# Designing a minibinder against a Tram-like protein

The target is a Tram-like protein, or one domain of it: MNNFNDYLQKHKLFLQIFDLSKLTRKKNLICHTTQNHLIFQYTGKTRFLLKDALNLKELSEKILSSEEKILILHTNAPLCSKAKNYLINEGFLIL

The starting binder: QSSFSPEQRREFARFVREFRRENPGLSKKEVVLYAYLAFHEEHGIRGSSESREIIRAALEELQ

Predicted structure:
Amino acid sequence: MNNFNDYLQKHKLFLQIFDLSKLTRKKNLICHTTQNHLIFQYTGKTRFLLKDALNLKELSEKILSSEEKILILHTNAPLCSKAKNYLINEGFLIL
Amino acid sequence: QSSFSPEQRREFARFVREFRRENPGLSKKEVVLYAYLAFHEEHGIRGSSESREIIRAALEELQ
């Protein structure tokens, strides 16, 4: 994680942690913002289902309200094809 | 918005290789995420289609 922070500083990337505790009780979801991106990291190992994708979109709408940012889901977990297709259709970049 | 030019693609490919070499503990997906974000910060906002192309190029470079 020190390499990650050093990389950010070297390239002047300003990742700010967005506190999700008032919007969700999920502890396996981390959110960062930049000027142009809203970045969700799902740290769980269980398959990411359509229900999870629907909840993630709803969460992004609460966070952004009237703002527009490029939405990103970053996860190493398996991603159900219905969930993947839904998120892509809603404008998410999936990494 | 301009397309992801052949010159930008070559520069990006070099950057992705160097970043991976400098950070051997990062996963491929972490490398792709950070390379994409750095590209956006250096070159400005891109449309969703171009953003997907940039991500694809980074994944291909790491294959």
């Amino acid at each position: 994680m020190n390499n990650f922070n050093d990389y950010l500083q070297k390239h002047k990337l300003f990742l700010q942690i967005f506190d999700l505790s008032k919007l969700t009780r999920k502890k396996n979801l981390i959110c960062h913002t930049t000027q142009n991106h809203l970045i969700f990291q799902y740290t769980g190992k269980t398959r990411f289902l359509l229900k999870d994708a629907l909840n993630l979109k709803e969460l992004s709408e609460k966070i952004l309200s009237s703002e527009e940012k490029i939405l990103i889901l970053h996860t190493n977990a398996p991603l159900c094809s219905k969930a993947k297709n839904y998120l892509i259709n809603e404008g998410f970049l999936i990494l | 918005q301009s397309s992801f030019s052949p010159e930008q693609r070559r520069e990006f490919a070099r950057f992705v290789r160097e970043f991976r070499r400098e950070n051997p503990g990062l996963s491929k997906k972490e490398v792709v995420l950070y390379a994409y974000l750095a590209f956006h910060e250096e070159h400005g906002i891109r449309g969703s289609s171009e953003s997907r192309e940039i991500i694809r190029a980074a994944l291909e470079e790491l294959q």

All structures and outcomes here are computed predictions, not laboratory measurements.

## Helices 1 and 2

What happens when the binder takes Phe19Tyr and Leu33Asn? Phe19, in helix 1, rests against target Tyr7; Leu33, in helix 2, meets target Ile72, His74 and Leu95.

Result: The variant is far less likely to bind, and the model cannot place it reliably. Polar asparagine may suit that largely greasy patch poorly, though Tyr19 could share the blame.

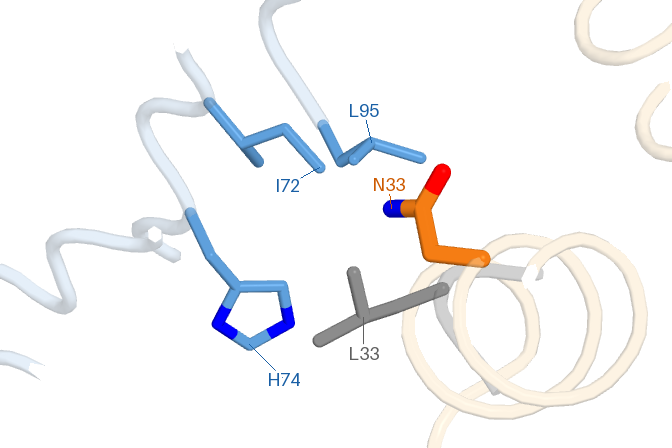
Leu33Asn laid onto the earlier design's pose near target Ile72, His74 and Leu95, with the old side chain gray, the new one orange and target residues blue. In every panel, a dashed line is a polar contact in that particular model; the discussion ignores those that don't recur across predictions.

How do Tyr36Phe and Ala38Val fare in helix 2? Tyr36 hydrogen-bonds to target His37 and touches Ile72 and Leu93, while Ala38 meets target His11.

Result: The modelled interface improves, and both replacements are kept. Phe36 gives up the hydrogen bond but retains the hydrophobic contacts, and Val38 additionally reaches target Leu13. Better nonpolar packing may explain the gain.

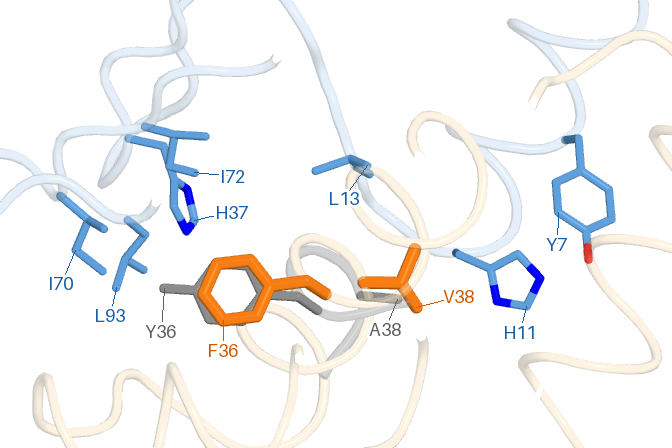
Tyr36Phe and Ala38Val near target His11, Leu13, His37, Ile72 and Leu93.

What about Glu42Asp, shortening a helix 2 residue that grazes target His11?

Result: It is expected to hurt. Asp42 hydrogen-bonds to His11, but binder Phe15, Tyr34 and Val38 each lose packing, which may outweigh the bond.

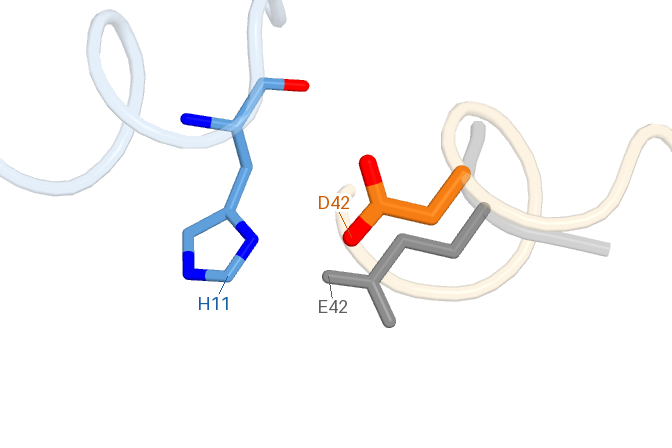
Glu42Asp beside target His11.

What do Leu37Val and Ile45Val do? Binder Leu37 lies against target Leu13, His37 and Ile39; Ile45, in the loop after helix 2, touches target Asn36 and Ile70.

Result: The modelled interaction gets weaker. Val37 loses Ile39, and Val45 has no lasting hold on the target. Either the shorter loop residue or valine's modest helix preference could be responsible.

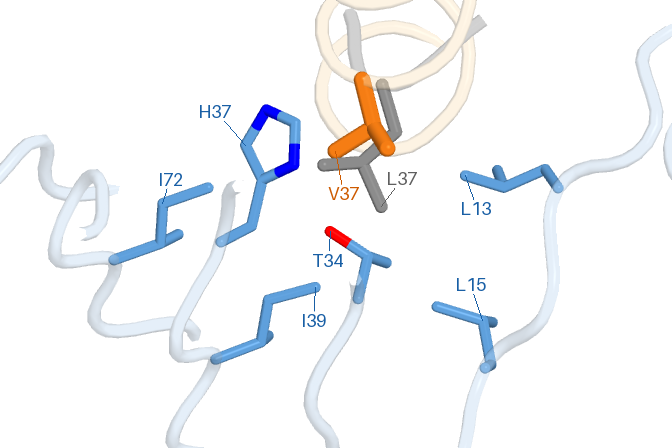
Leu37Val near target Leu13, His37 and Ile39.

And Glu30Lys with Val32Thr? Early in helix 2, Glu30 brushes target His74 and Val32 contacts target Leu95.

Result: The modelled interface deteriorates sharply, leaving no dependable binding arrangement. Reversing a charge and putting a hydroxyl beside leucine are both plausible causes.

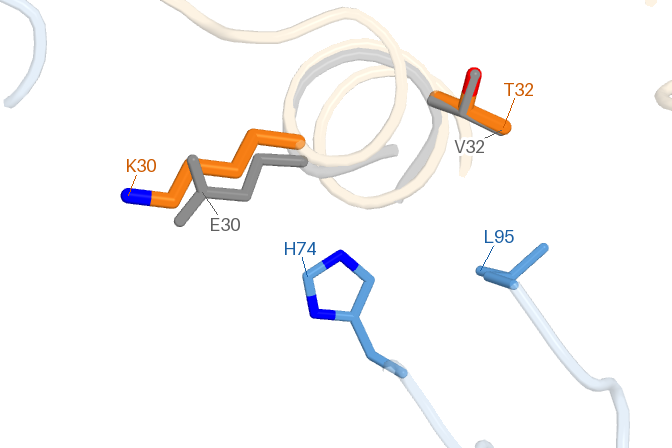
Glu30Lys and Val32Thr near target His74 and Leu95.

## Helix 2 and its neighbours

What follows from Phe19Leu and Ala57Glu? In the best design so far, Phe19 touches target Phe4 and Tyr7, while Ala57, in helix 3, does not engage the target.

Result: By the model, binding becomes more likely, so both stay. Leu19 keeps Tyr7 and Glu57 remains off the interface, while binder Lys29 gains a hydrogen bond to the backbone of target Leu95. A smaller residue 19 may let the helices settle differently, but neither replacement is tested alone.

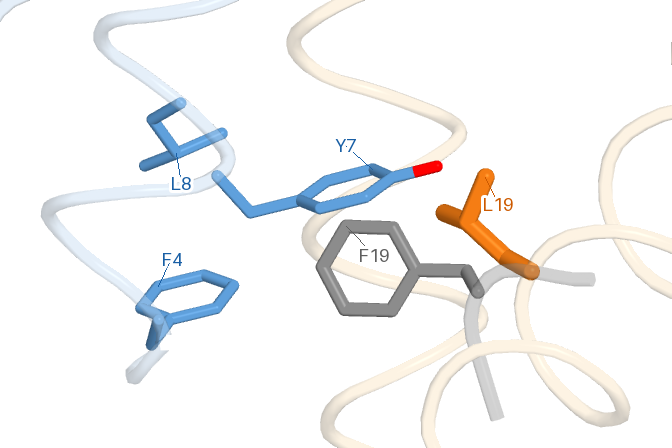
Phe19Leu near target Phe4, Tyr7 and Leu8.

How does the binder respond to His40Ser and Arg46Lys? His40, in helix 2, hydrogen-bonds to target His37 and leans on Ile70; loop residue Arg46 has no regular partner on the target.

Result: The pair is expected to help and is carried forward. Ser40 preserves the hydrogen bond with less bulk, Lys46 skims Ile70, and binder Phe36 regains contact with target Ile72. A small polar side chain may be all position 40 needs.

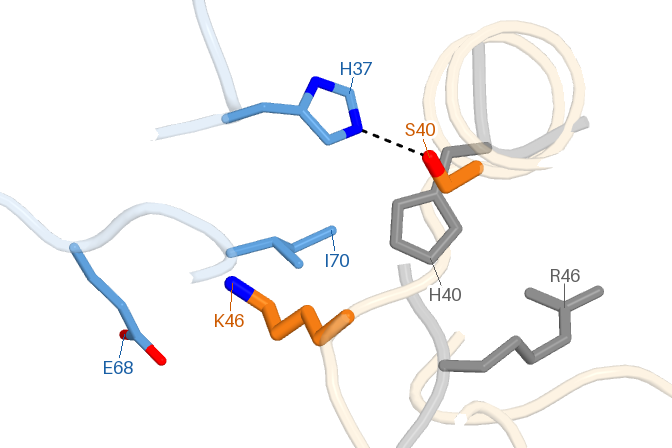
His40Ser and Arg46Lys near target His37, Glu68 and Ile70.

What does Glu30Asn do to the binder's light contact with target His74?

Result: The modelled interaction weakens, although Asn30 forms a hydrogen bond to His74. Together with the lysine variant, this suggests that the negative charge is useful.

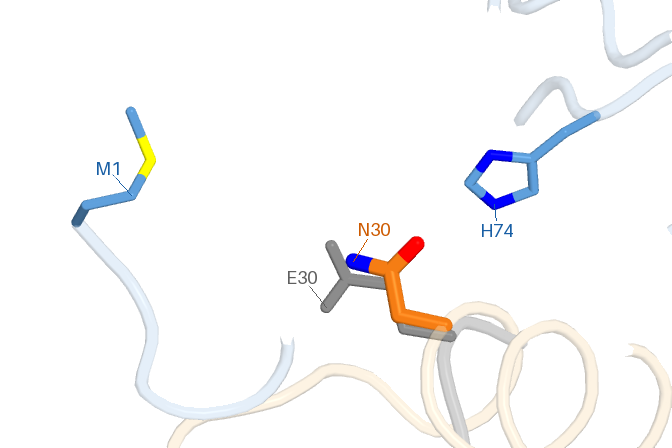
Glu30Asn near target Met1 and His74.

What about Val38Phe with Ser40Val? Val38 sits against target His11 and Leu13, and Ser40 hydrogen-bonds to target His37.

Result: Predicted binding is much less likely, with no trustworthy placement on the target. Phenylalanine may be too large, and valine's side chain cannot make serine's hydrogen bond.

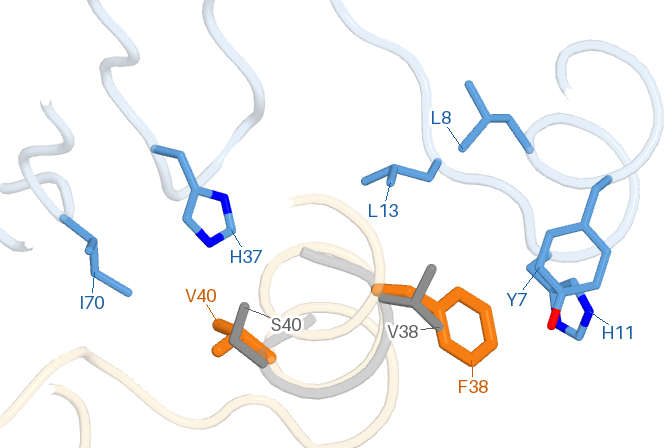
Val38Phe and Ser40Val near target His11, Leu13 and His37.

How do Leu37Phe and Lys46His fare? Binder Leu37 now touches target His37 and Ile39, and Lys46 only skims target Ile70.

Result: These are expected to hurt badly, and the model finds no convincing complex. A ring at position 37 may crowd the interface, though His46 cannot be cleared.

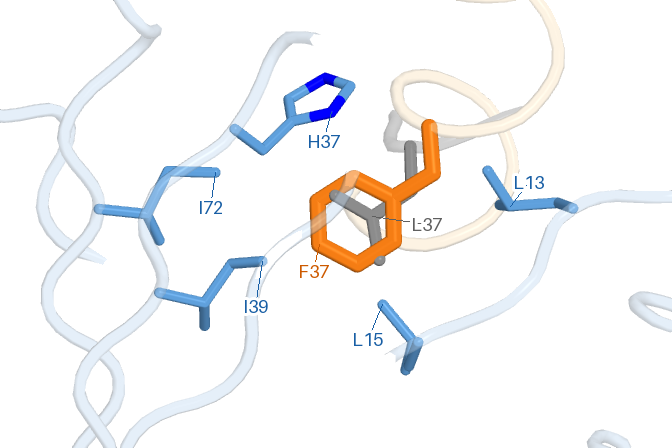
Leu37Phe near target Leu13, His37 and Ile39.

What happens with Leu33Phe and Val38Leu? Leu33 meets target Ile72, His74 and Leu95, while Val38 meets target His11 and Leu13.

Result: The modelled interaction gets far weaker. Phe33 also reaches target Phe4 and Leu38 reaches target Leu8, but binder Val32 and Phe36 lose their contacts with target Leu95 and Ile72, respectively. The added bulk may displace the helix.

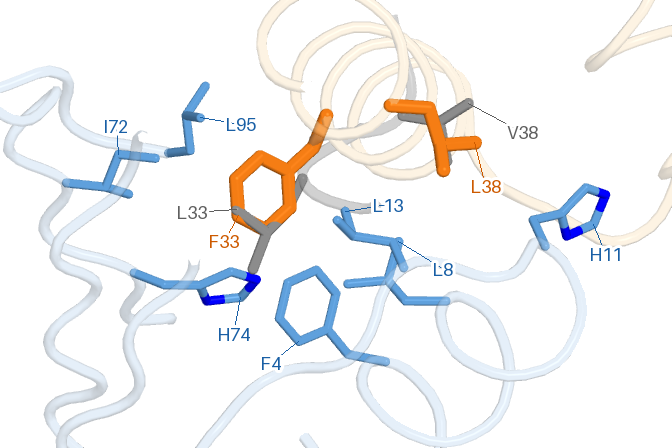
Leu33Phe and Val38Leu near target Phe4, Leu8, Leu13, Ile72 and Leu95.

## Helix 3 and the loops

What do Arg52Gln and Glu61Met do in helix 3? Arg52 rests on target Ile88, while Glu61 makes no consistent contact with the target.

Result: The modelled interaction gets stronger, and both are adopted. Gln52 lies against target Leu93 and hydrogen-bonds to the backbone of Ile94; Met61 stays off the interface. An amide suits exposed strand backbone, making Gln52 the likelier contributor, though it is not tested alone.

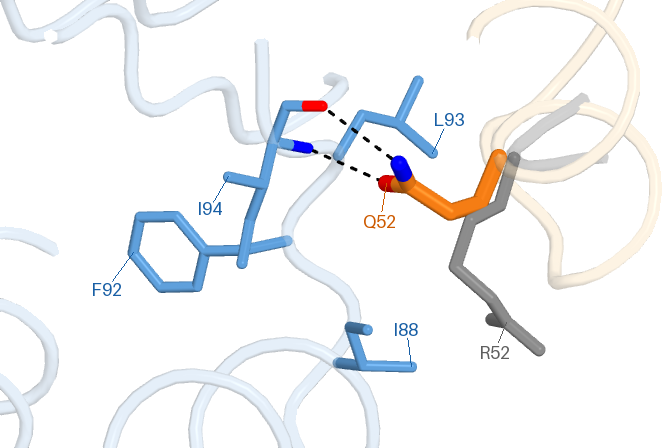
Arg52Gln near target Ile88, Leu93 and Ile94.

And Leu26Met with Ser40Pro? Leu26, in the loop before helix 2, touches target Phe4; Ser40 bonds to target His37.

Result: The modelled interface deteriorates greatly. Neither new residue holds on to the target. Proline removes the hydroxyl and probably distorts helix 2, and losing the Phe4 contact may add to the cost.

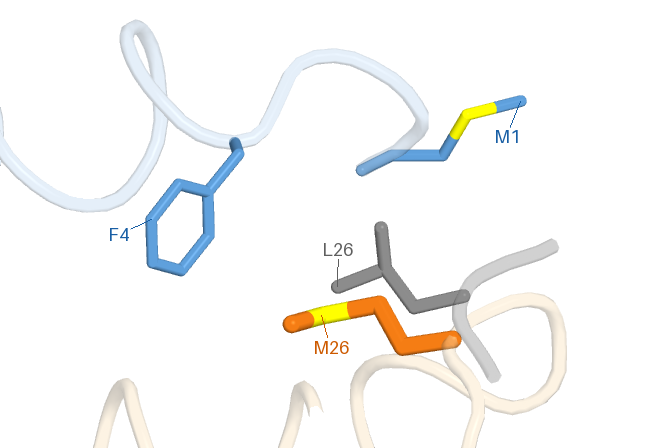
Leu26Met near target Met1 and Phe4.

How do Ile45Leu and Gln52Glu compare? Ile45 just reaches target Ile70, while Gln52 engages target Leu93 and the Ile94 backbone.

Result: This variant is less likely to bind, by the model. Leu45 keeps the faint contact, but Glu52 loses the backbone bond, as does binder Lys29 with target Leu95. Glutamate lacks glutamine's hydrogen-bond donor, which may account for the decline.

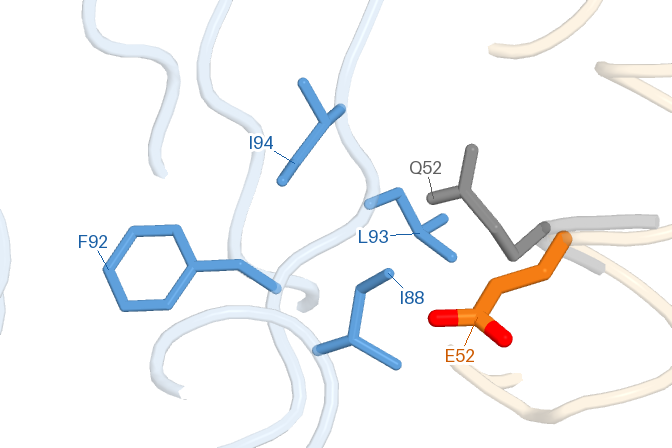
Gln52Glu near target Ile88, Leu93 and Ile94.

What about Ile55Leu, where helix 3 meets target Leu93 and Leu95?

Result: The modelled interface is about as good as before, and Ile55 stays. Leucine keeps both partners, suggesting that either hydrophobic shape fits.

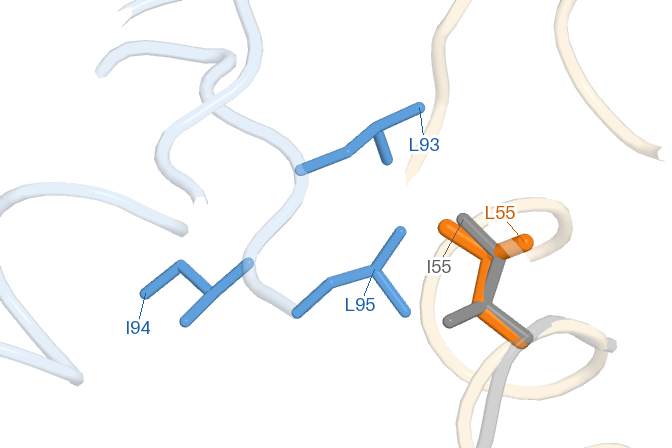
Ile55Leu near target Leu93 and Leu95.

## The binding face of helix 2

What happens when Leu33Phe is paired with Glu41Met? Leu33 contacts target Ile72, His74 and Leu95; Glu41 touches target Leu13 and hydrogen-bonds to Asn36.

Result: The modelled interaction becomes much weaker. Phe33 keeps leucine's partners, while Met41 lies along target Leu13, Gln35 and Asn36 without the hydrogen bond. Binder Val32 loses target Leu95, as in the other Phe33 variant, pointing to crowding by the ring.

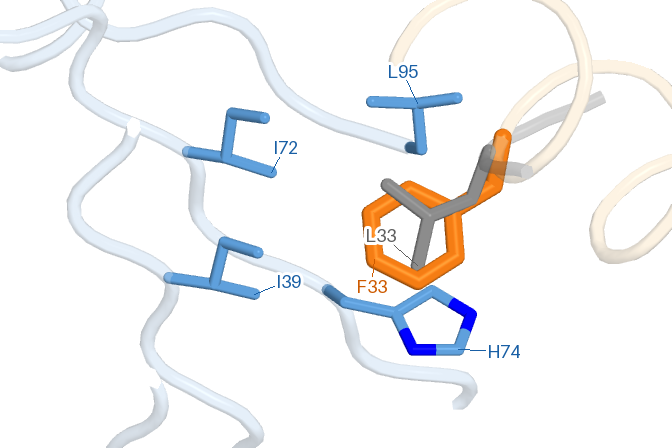
Leu33Phe near target Ile72, His74 and Leu95.

What does Leu37Ala do on its own, at the binder's contact with target His37 and Ile39?

Result: The modelled interface improves, and alanine is kept. Ala37 touches target Leu13 and His37, binder Leu33 takes over Ile39, and binder Glu22 hydrogen-bonds to target Tyr7. Alanine may let the helix seat more snugly; valine, also smaller than leucine, is less helix-friendly and came with a second replacement.

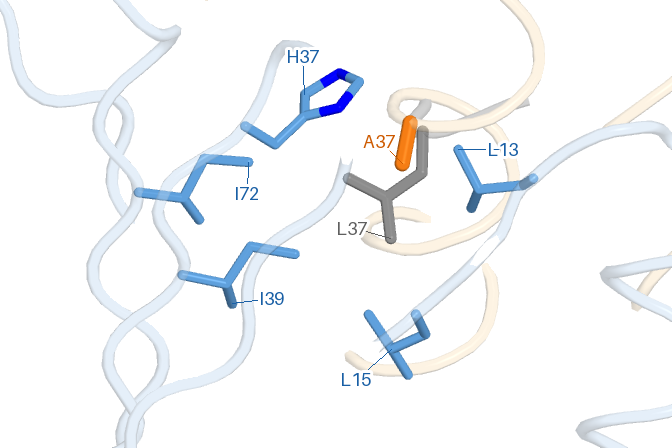
Leu37Ala near target Leu13, His37 and Ile39.

How do Val32Ile and Ala35Glu fare? Val32 touches target Leu95, while Ala35 does not normally reach the target.

Result: The model makes binding far less likely. Ile32 retains Leu95 and Glu35 hydrogen-bonds to target Tyr7, but binder Glu22 loses Tyr7 and Phe15 loses target His11. The longer, charged Glu35 may push helix 1 aside, although Ile32 could also contribute.

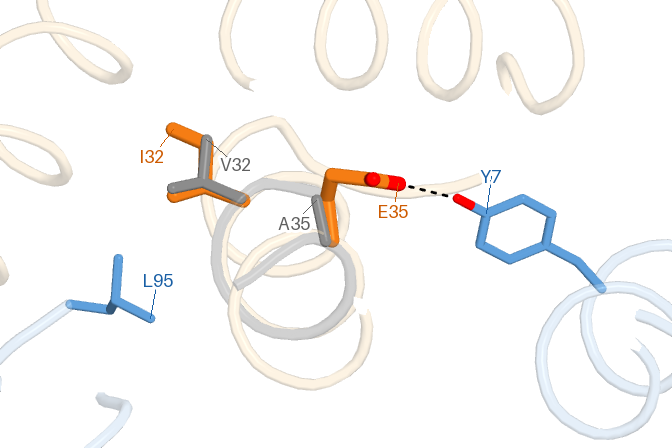
Val32Ile and Ala35Glu near target Tyr7 and Leu95.

## What this target wants from a binder

The best design overall is predicted to be far more likely to bind than the start, and its modelled interface is confident. It carries Phe19Leu, Tyr36Phe, Leu37Ala, Ala38Val, His40Ser, Arg46Lys, Arg52Gln, Ala57Glu and Glu61Met.

Its sequence: QSSFSPEQRREFARFVRELRRENPGLSKKEVVLYAFAVFSEEHGIKGSSESQEIIREALEMLQ

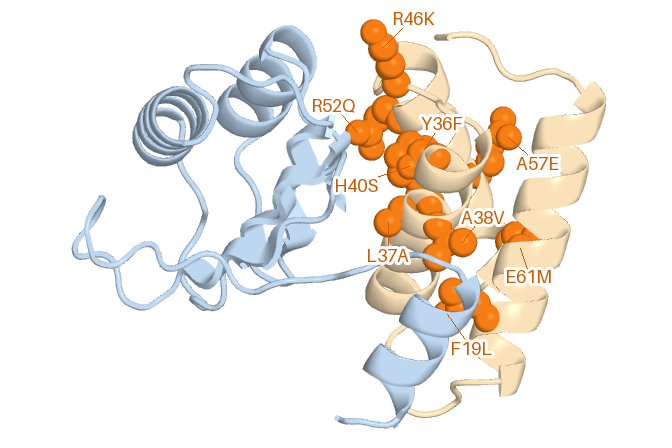
The whole final complex, with the target pale blue, the binder pale orange and side chains that differ from the start as orange spheres.

The predictions favor a closely fitted hydrophobic face on helix 2. Binder Val32, Leu33 and Phe36 cover the target's strand surface around Ile70, Ile72, Leu93 and Leu95, joined by isoleucine or leucine at position 55. Small Ala37 and Val38 suit the region around target Leu13, while binder Phe15, Leu19, Leu26 and Tyr34 meet target Phe4, Tyr7 and His11.

Around this core, the model favors hydrogen bonds from binder Ser40 to target His37, Glu41 to target Asn36 and Glu22 to target Tyr7, with Lys29 and Gln52 bonding to target backbone. It also prefers glutamate to the alternatives tried at binder positions 30 and 42, even where those add a hydrogen bond.

The predictions argue against extra bulk at binder positions 32, 33, 37 and 38, polar residues at 32 and 33, glutamate at 35 or 52, and valine or proline at 40. These warnings come from paired replacements, so each is tentative.